Substitutions at an antibody interface with a tyrosyl-tRNA synthetase

A phenylalanine on a strand stands out on this target surface. Aliphatic residues lie near it, followed by a loop rich in acids and a few scattered arginines. An antibody that covers this site has to satisfy grease and charge side by side. The target is tyrosyl-tRNA synthetase from a mine drainage metagenome, possibly one domain of it; enzymes of this family attach tyrosine to its tRNA.

Structures and outcomes alike are computed here, not measured, so nothing below shows that any design really binds.

Target: MRGEGDINALSLQDMSIPAEGLRLPTLLTAAGLTSSNSEANRKLRERAVRIDGEVCEDAARVFLPGFEGLLQVGKRSFARVRLSAR
Starting antibody, heavy chain (HC) then light chain (LC): VH: EVQLVESGGGLVQPGGSLRLSCAASGFDSIYFTIHWVRQAPGKGLEWVARILLIIDKTRYADSVKGRFTISADTSKNTAYLQMNSLRAEDTAVYYCSREDLQSEPEPDVWGQGTLVTVSS VL: DIQMTQSPSSLSASVGDRVTITCRASQDVLEELAWYQQKPGKAPKLLIYSVSNLQSGVPSRFSGSRSGTDFTLTISSLQPEDFATYYCQQRKKTPYTFGQGTKVEIK

This is the structural model for those sequences.
């Protein structure tokens, strides 16, 4: 905590996504954590990706509307996302 | 220099409730995760619950799900474990610990524990 | 849930001995495996994170390794302060389960 009222400095990204969901590399890129799906796949293979603090290397994992969580790439890149149906 | 201090333990009858507190010198990063881990007398360690402070997202062990609630009040630098419908098998020393999502190496900060005894 | 099967449950050793403790995960946990040391009446202390990385201040006589879902903690030359109980924990996914523990006693 960096002083009063700073605990929630990471802005929530509300994302409209297809009803069938997004695969993880696409989600990471759409959230701005990677510049491309190729970078996202490389970060997944490097075990640099965490979902809610847990390592995930499954590029086929699908995130559906209704998901709200914390995406992380490396030690310093985070996105707080909430996914809703298009 | 961060220290965690647990409190709120004691003797309680089955079916009763207790609230444990985990006070820290600072939850001074939104990237901290707080865990509760318990140890029954003479037994091993059992993970109980965690909360991701940044998004207020919780997870629980199946043995406590529906009965225990982890929460945090960052304005008070304190995390809580609300324990309802207590059972004899919940008797344990309860530790809190802090994890930093941004650290390498990952820090390991633990309190000294608070004893909960559930007995008739 | 991921079960962590730790062995042996206890062992006796002398100062200077090489001690090996193993932990097997019931499913793949990648390298999300930590080792803890616990002395009576104290909180656990992190020794090793991510299989083989020593926590700051942990002596180099401690090491960790992985072969698939089998994990090993090794103490190359046991010291008097190493008599304690050791636990592995998988941190891959909740519940973050521990092994049953290994008590290392003086012979």
């Amino acid at each position: 905590m960096r002083g009063e009222g700073d605990i929630n400095a990471l802005s929530l990204q509300d994302m409209s996504i297809p009803a069938e969901g997004l695969r993880l590399p696409t989600l990471l890129t759409a959230a701005g954590l990677t510049s491309s799906n190729s970078e996202a796949n490389r970060k997944l293979r490097e075990r640099a990706v965490r979902i809610d603090g847990e390592v995930c290397e499954d590029a086929a994992r699908v995130f559906l509307p209704g998901f709200e969580g914390l995406l992380q790439v490396g030690k310093r890149s985070f996105a707080r996302v909430r996914l809703s149906a298009r | 220099e961060v220290q965690l201090v647990e409190s709120g333990g004691g003797l309680v009858q089955p079916g009763g409730s207790l609230r444990l507190s985990c006070a820290a010198s600072g939850f001074d990063s939104i990237y901290f995760t707080i865990h509760w881990v318990r140890q029954a007398p003479g037994k091993g360690l059992e993970w109980v619950a965690r909360i991701l402070l940044i998004i207020d997202k919780t997870r629980y062990a199946d043995s406590v799900k529906g009965r225990f609630t982890i929460s945090a009040d960052t304005s008070k630098n304190t995390a809580y474990l609300q324990m309802n419908s207590l059972r004899a098998e919940d008797t344990a020393v309860y530790y809190c610990s802090r994890e930093d999502l941004q650290s390498e190496p990952e820090p390991d900060v633990w309190g000294q524990g608070t004893l909960v005894t559930v007995s008739s | 849930d991921i079960q962590m099967t730790q062995s042996p449950s206890s062992l006796s050793a002398s100062v200077g001995d090489r001690v090996t403790i193993t932990c097997r995960a019931s499913q793949d946990v990648l390298e999300e495996l930590a080792w803890y040391q616990q002395k009576p009446g104290k909180a656990p202390k992190l020794l090793i994170y991510s299989v083989s990385n020593l926590q700051s201040g942990v002596p180099s006589r401690f090491s960790g390794s992985r072969s698939g879902t089998d994990f090993t903690l090794t103490i190359s030359s046991l010291q008097p302060e190493d008599f304690a109980t050791y636990y592995c924990q998988q941190r891959k996914k909740t519940p973050y389960t521990f092994g049953q523990g290994t008590k290392v006693e003086i012979k």

Numbering is sequential along each chain shown. The distinctive phenylalanine is target Phe78. In the starting model HC Tyr31 lies against it, HC Ile54 and Ile55 cover target Leu70, and HC Lys57 pairs with target Asp52. On the other side, LC Glu32 pairs with target Arg50. Each variant below is compared with the running best, which at first is the starting antibody.

1. What happens with leucine in place of HC Arg50 and glycine in place of HC Lys57, both in CDR-H2?
Prediction: The variant is predicted to bind far worse, and the starting antibody remains the running best. Before the change, Lys57 forms a salt bridge with target Asp52 and hydrogen-bonds to the backbone of target Glu68, while Arg50 only grazes Asp52 and Glu54. Afterwards the model settles on no reliable arrangement, so there are no new contacts to read. A likely reason is the loss of two positive charges facing acids.

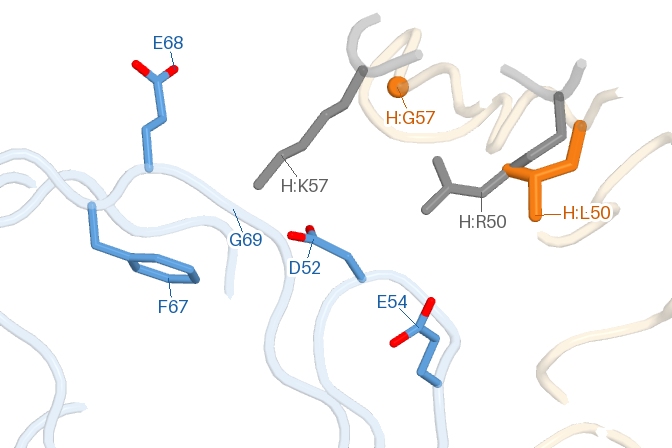
Close-up of leucine in place of HC Arg50 and glycine in place of HC Lys57, old side chains gray, new ones orange, and target residues, including Asp52, Glu54 and Glu68, blue. Only one of the repeated predictions is pictured each time, with dashes for its possible hydrogen bonds; the text follows the consensus of the predictions, so the two can differ.

2. What do leucine in place of HC Tyr31 (CDR-H1) and tyrosine in place of HC Gln102 (CDR-H3) do around target Phe78?
Prediction: This pair is inferior by the score, and the running best is unchanged. Tyr31 rests on Phe78; Leu31 loses that and makes only slight contact with target Ile7. Tyr102 still touches Phe78 but gives up Gln102's hydrogen bond to the backbone of target Lys75. The binder also shifts. Leucine has no aromatic ring to offer Phe78, which may contribute, though the two substitutions cannot be separated.

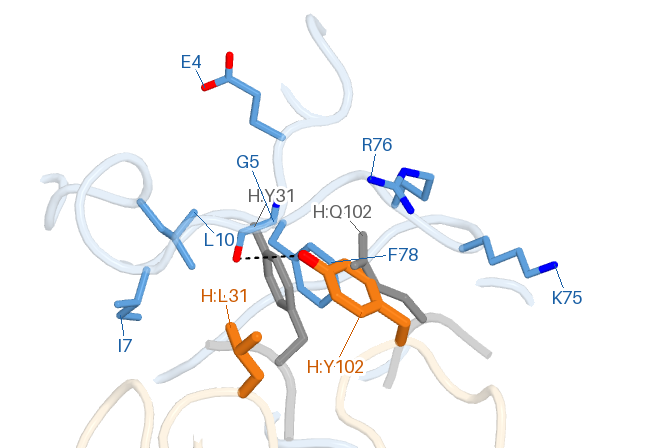
Close-up of leucine in place of HC Tyr31 and tyrosine in place of HC Gln102, with target Ile7, Lys75 and Phe78 among the residues drawn.

3. How does the interface take glutamate in place of HC Asp28 (CDR-H1) with phenylalanine in place of HC Leu52 (CDR-H2)?
Prediction: It is a far poorer predicted binder, so neither substitution is kept. Leu52 sits against target Asp52, whereas Asp28 has no steady contact. The variant gives no dependable pose. Phenylalanine is much larger than leucine, and perhaps the space at position 52 cannot hold it.

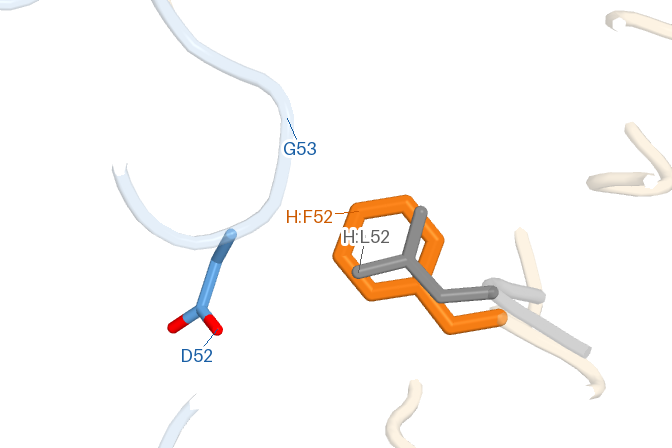
Close-up of phenylalanine in place of HC Leu52, with target Asp52 and Gly53 drawn.

4. What follows from valine in place of HC Ile54, aspartate in place of HC Ile55 (both CDR-H2) and arginine in place of HC Pro105 (CDR-H3)?
Prediction: The variant is predicted to bind better and becomes the running best, with all three substitutions carried forward. Val54 keeps the contacts with target Leu10 and Leu70. Asp55 gives up Gly69 and Leu70 but stays against target Arg80, despite lying near the like charge of target Asp52. Position 105 has no steady contact before or after. An acid beside Arg80 is a plausible gain, but no single substitution can be credited.

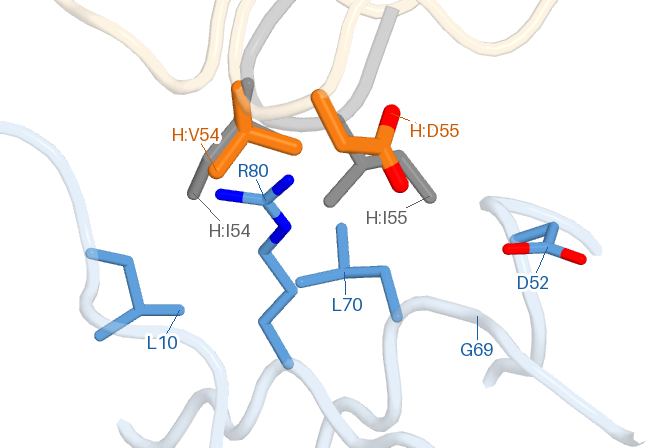
Close-up of valine in place of HC Ile54 and aspartate in place of HC Ile55, with target Leu10, Asp52, Gly69, Leu70 and Arg80 drawn.

5. What changes with threonine in place of HC Asp28 (CDR-H1) and glutamine in place of HC Glu99 (CDR-H3)?
Prediction: This variant is superior by the score; it is the new running best and keeps both substitutions. Asp28 had come close to target Glu4, acid near acid, while Thr28 makes no steady contact. Residue 99 touches nothing steadily in either version. Relief of the repulsion at position 28 may help, though glutamine's share is unknown.

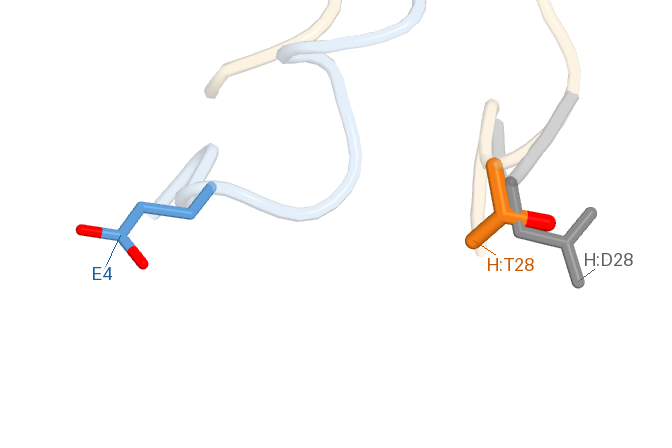
Close-up of threonine in place of HC Asp28, with target Glu4 drawn.

6. Can the interface spare two larger side chains, with leucine in place of HC Arg59 (CDR-H2) and glycine in place of LC Leu30 (CDR-L1)?
Prediction: The pair is predicted to bind worse, and the running best stands. LC Leu30 lies against target Arg47, Val55 and Glu57, and Gly30 reaches none of them steadily. HC residue 59 makes only slight contact in both versions. The pose shifts: LC Glu32 trades its salt bridge with target Arg50 for one with Arg47, and LC Lys92 loses its hydrogen bond to the backbone of Val55. Glycine's missing side chain probably leaves a gap, but Arg59 changed too.

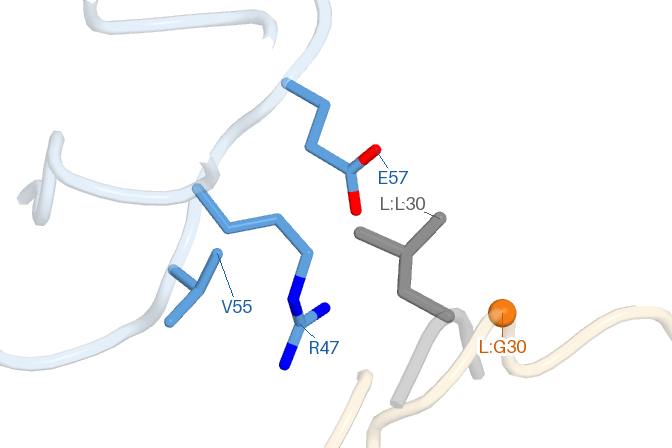
Close-up of glycine in place of LC Leu30, with target Arg47, Val55 and Glu57 drawn.

7. What if CDR-L1 carries threonine in place of LC Leu30 and aspartate in place of LC Glu32?
Prediction: The score barely distinguishes this variant from the running best, which is retained. Thr30 keeps only light contact with target Arg47 and Glu57. Asp32 pairs with Arg47, where Glu32 paired with Arg50. Hydrogen bonds from LC Lys92 and Thr94 disappear, while HC Leu52 gains target Leu70 and LC Glu31 gains Arg47. Since aspartate keeps the negative charge, it can still find an arginine, which may be why little changes overall.

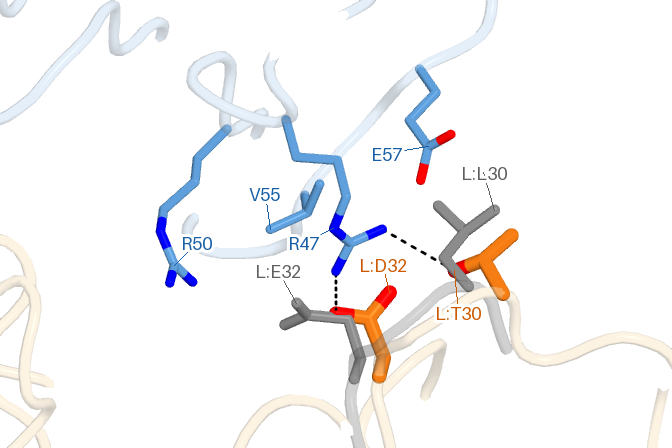
Close-up of threonine in place of LC Leu30 and aspartate in place of LC Glu32, with target Arg47, Arg50, Val55 and Glu57 drawn.

8. What do asparagine in place of LC Glu31 (CDR-L1) and arginine in place of LC Lys93 (CDR-L3) bring?
Prediction: Together they make a better predicted binder, and both pass into the new running best. Yet the contacts hardly move: residue 31 brushes target Arg47 and residue 93 brushes target Glu54, before and after. Arginine preserves lysine's positive charge and asparagine removes a negative one, but the contacts do not explain the gain.

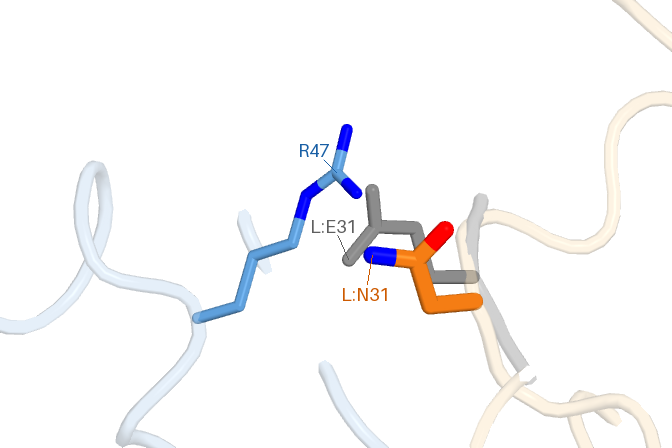
Close-up of asparagine in place of LC Glu31, with target Arg47 drawn.

9. Would larger aromatic side chains help, with tryptophan in place of HC Asp55 (CDR-H2) and tyrosine in place of LC Leu30 (CDR-L1)?
Prediction: By the score this variant is far inferior, and the running best holds. Trp55 touches target Leu12, Glu68, Gly69 and Arg80 and hydrogen-bonds to the backbone of Gly69; Tyr30 adds a hydrogen bond to target Glu57. But the binder shifts, and HC Val54 loses Leu10, HC Gln102 its bond to Lys75 and LC Lys92 its bond to Val55. Tryptophan also lacks the charge that aspartate sets beside Arg80, a possible part of the cost.

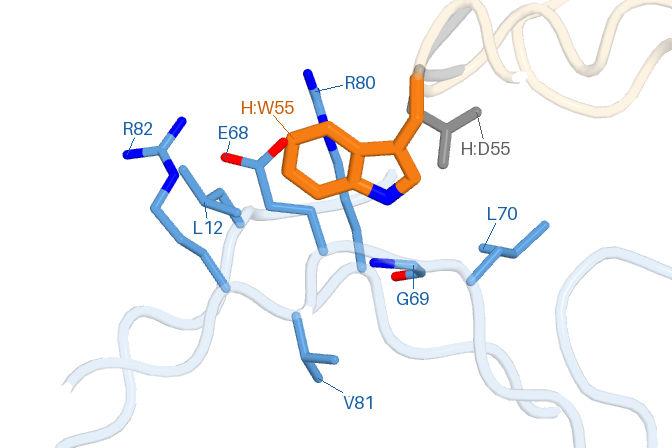
Close-up of tryptophan in place of HC Asp55, the old binder laid onto the new pose, with target Glu68, Gly69, Leu70 and Arg80 among the residues drawn.

10. How do phenylalanine in place of HC Leu52 and glutamate in place of HC Val54 fare together in CDR-H2?
Prediction: The variant is predicted to bind far worse and is not carried forward. Leu52 had touched target Asp52, and Val54 had covered target Leu10 and Leu70. No trustworthy pose replaces these contacts. A charged glutamate is a poor partner for two leucines, which probably matters, although phenylalanine at position 52 may be harmful as well.

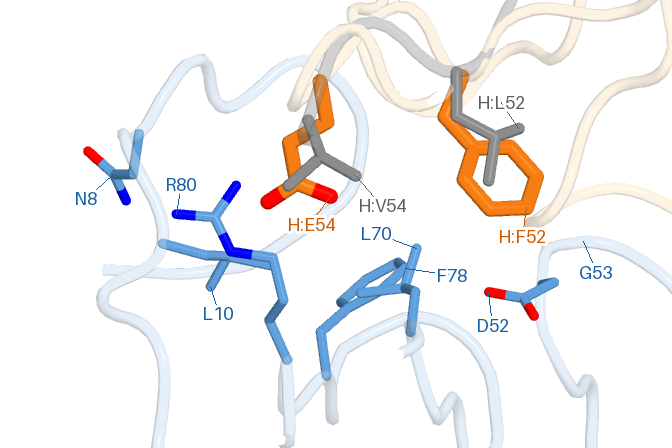
Close-up of phenylalanine in place of HC Leu52 and glutamate in place of HC Val54, with target Leu10, Asp52 and Leu70 among the residues drawn.

11. What if the same loop carries small polar residues, threonine in place of HC Leu52 and serine in place of HC Asp55?
Prediction: It is a much poorer predicted binder, leaving the running best in place. Thr52 only skims target Leu70, and Ser55 has weak contact with Leu70 and Arg80. HC Arg50 gains a salt bridge with target Glu54, evidently without making up the loss. The smaller side chains probably bury less surface.

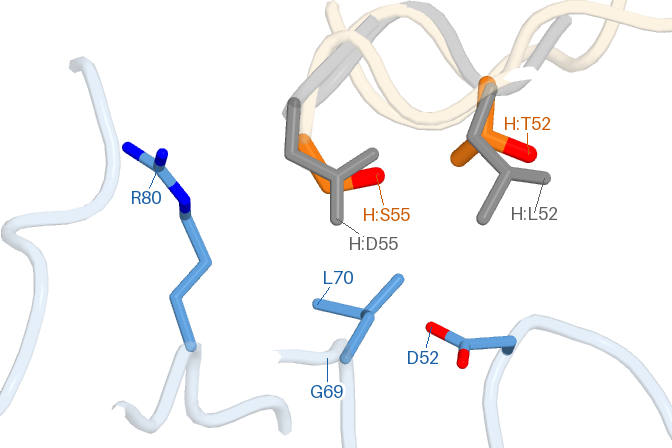
Close-up of threonine in place of HC Leu52 and serine in place of HC Asp55, with target Asp52, Gly69, Leu70 and Arg80 drawn.

12. Position 55 began as isoleucine. What happens with isoleucine in place of HC Asp55 and glutamate in place of HC Gln102 (CDR-H3)?
Prediction: The variant scores far worse, and the running best keeps Asp55 and Gln102. Ile55 recovers target Gly69 and Leu70 while still touching Arg80, and it is no longer an acid near Asp52. Glu102 stays on target Phe78 but loses the hydrogen bond to the backbone of Lys75, and the pose shifts. Losing that bond may hurt, as may losing the acid at 55; this pair cannot say which dominates.

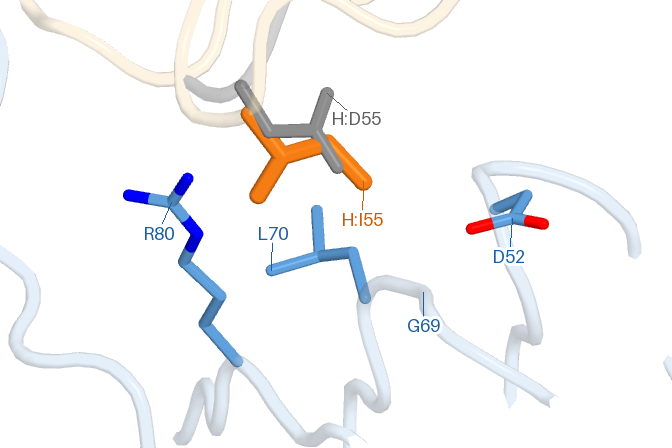
Close-up of isoleucine in place of HC Asp55, with target Asp52, Gly69, Leu70 and Arg80 drawn.

13. What is the effect of leucine in place of HC Tyr31 (CDR-H1) with aspartate in place of LC Lys92 (CDR-L3)?
Prediction: Binding is predicted to be far worse, so the running best is untouched. Tyr31 covers target Phe78, and Lys92 hydrogen-bonds to the backbone of target Val55. With both replaced, the model finds no convincing arrangement. Leucine again lacks an aromatic ring for Phe78, a likely but unisolated cause, since the other substitution reverses a charge.

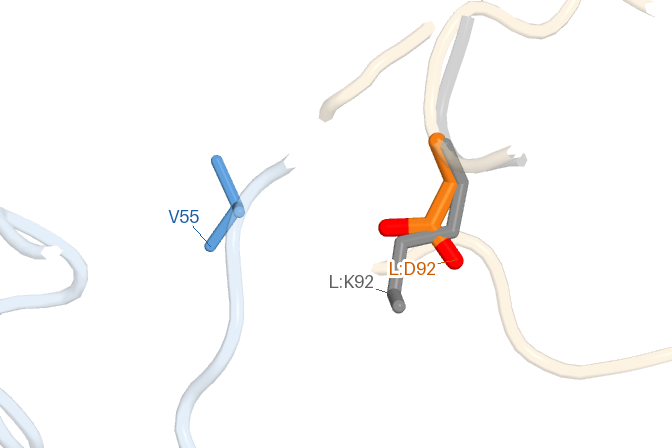
Close-up of aspartate in place of LC Lys92, the variant laid onto the earlier design's pose, with target Val55 drawn.

14. And with aspartate in place of HC Tyr31 (CDR-H1) and threonine in place of HC Arg50 (CDR-H2)?
Prediction: This too is far inferior by the score, and nothing is carried forward. Tyr31 gives up its place on target Phe78, and Arg50 its hydrogen bond to the backbone of target Asp52. No reliable pose emerges. A charged aspartate is ill suited to Phe78, though the loss of Arg50 may weigh as much.

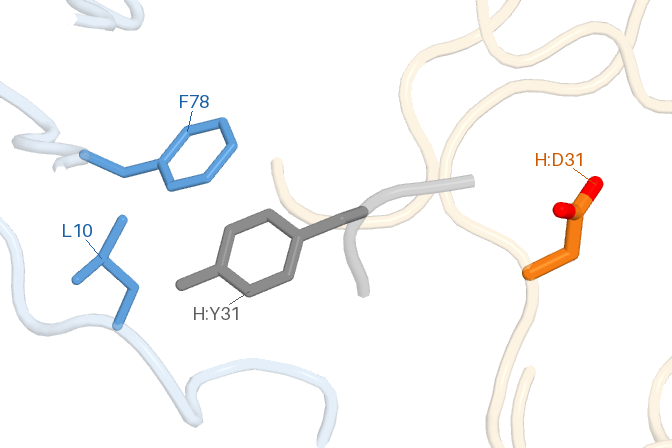
Close-up of aspartate in place of HC Tyr31, the variant laid onto the earlier design's pose, with target Leu10 and Phe78 drawn.

15. What do phenylalanine in place of HC Tyr31 and isoleucine in place of HC Thr33 do in CDR-H1?
Prediction: The variant is predicted to bind better and becomes the running best with both substitutions. Phe31 keeps target Phe78 and adds Leu10, while Ile33 just reaches target Gly53. Elsewhere HC Leu52 gains Leu70, HC Arg59 forms a salt bridge with Glu54, and HC Leu101 meets Gly53. Without tyrosine's polar hydroxyl, phenylalanine may suit the greasy pair better, but Ile33 could share the gain.

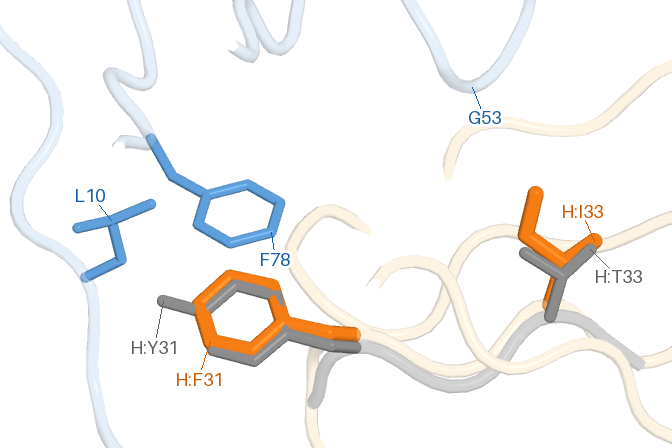
Close-up of phenylalanine in place of HC Tyr31 and isoleucine in place of HC Thr33, with target Leu10, Gly53 and Phe78 drawn.

16. What happens with tyrosine in place of HC Phe31 (CDR-H1) and tyrosine in place of LC Thr94 (CDR-L3)?
Prediction: It is a poorer predicted binder, and the running best keeps Phe31 and Thr94. Tyr31 holds target Phe78 but loses Leu10. Tyr94 has only slight contact with target Glu54, where Thr94 made a hydrogen bond through its own backbone. The HC Arg59 salt bridge with Glu54 goes too. The bulkier residue at 94 may disturb that backbone bond, but position 31 changed as well.

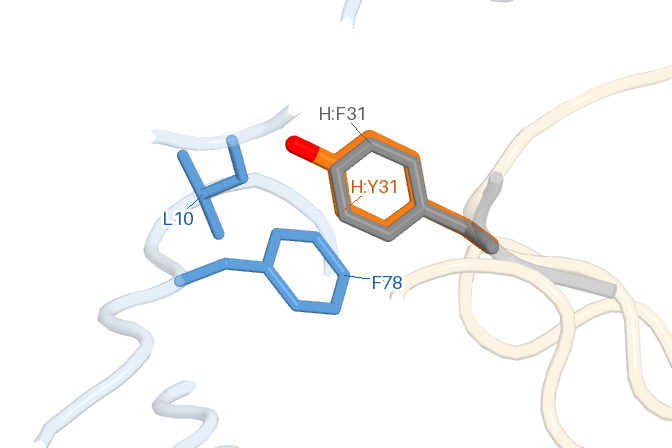
Close-up of tyrosine in place of HC Phe31, with target Leu10 and Phe78 drawn.

The overall best is the variant from paragraph 15, predicted to bind far better than the starting antibody.

Final antibody, heavy chain then light chain: VH: EVQLVESGGGLVQPGGSLRLSCAASGFTSIFFIIHWVRQAPGKGLEWVARILLVDDKTRYADSVKGRFTISADTSKNTAYLQMNSLRAEDTAVYYCSRQDLQSEREPDVWGQGTLVTVSS VL: DIQMTQSPSSLSASVGDRVTITCRASQDVLNELAWYQQKPGKAPKLLIYSVSNLQSGVPSRFSGSRSGTDFTLTISSLQPEDFATYYCQQRKRTPYTFGQGTKVEIK

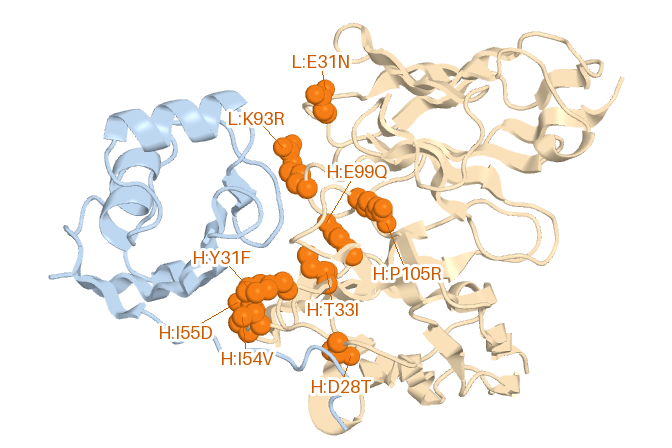
The whole final complex, target pale blue and binder pale orange, with the side chains that differ from the start as orange spheres.

What does this target want from a binder? The predictions favor an aromatic residue at HC 31 against Phe78, with phenylalanine ahead of tyrosine in the pairs tried; leucine and aspartate there come with losses. They favor a modest aliphatic residue at HC 54 for Leu10 and Leu70, and leucine at HC 52, where phenylalanine and threonine appear only in far weaker variants. Basic residues at HC 50 and 57 suit the acidic loop around Asp52. Aspartate at HC 55, near Arg80, outscores isoleucine, serine and tryptophan, always alongside other changes. Gln102 of HC and Lys92 of LC seem worth keeping for their hydrogen bonds to the target's backbone. In CDR-L1, an acid at LC 32 can pair with Arg50 or Arg47, and a side chain at LC 30 looks better than none. What to avoid, on these predictions, is charge against the greasy patch, an acid at HC 28 near Glu4, and bulk that shifts the whole binder for one new contact. Because every variant combined substitutions, each lesson is a lead to test singly.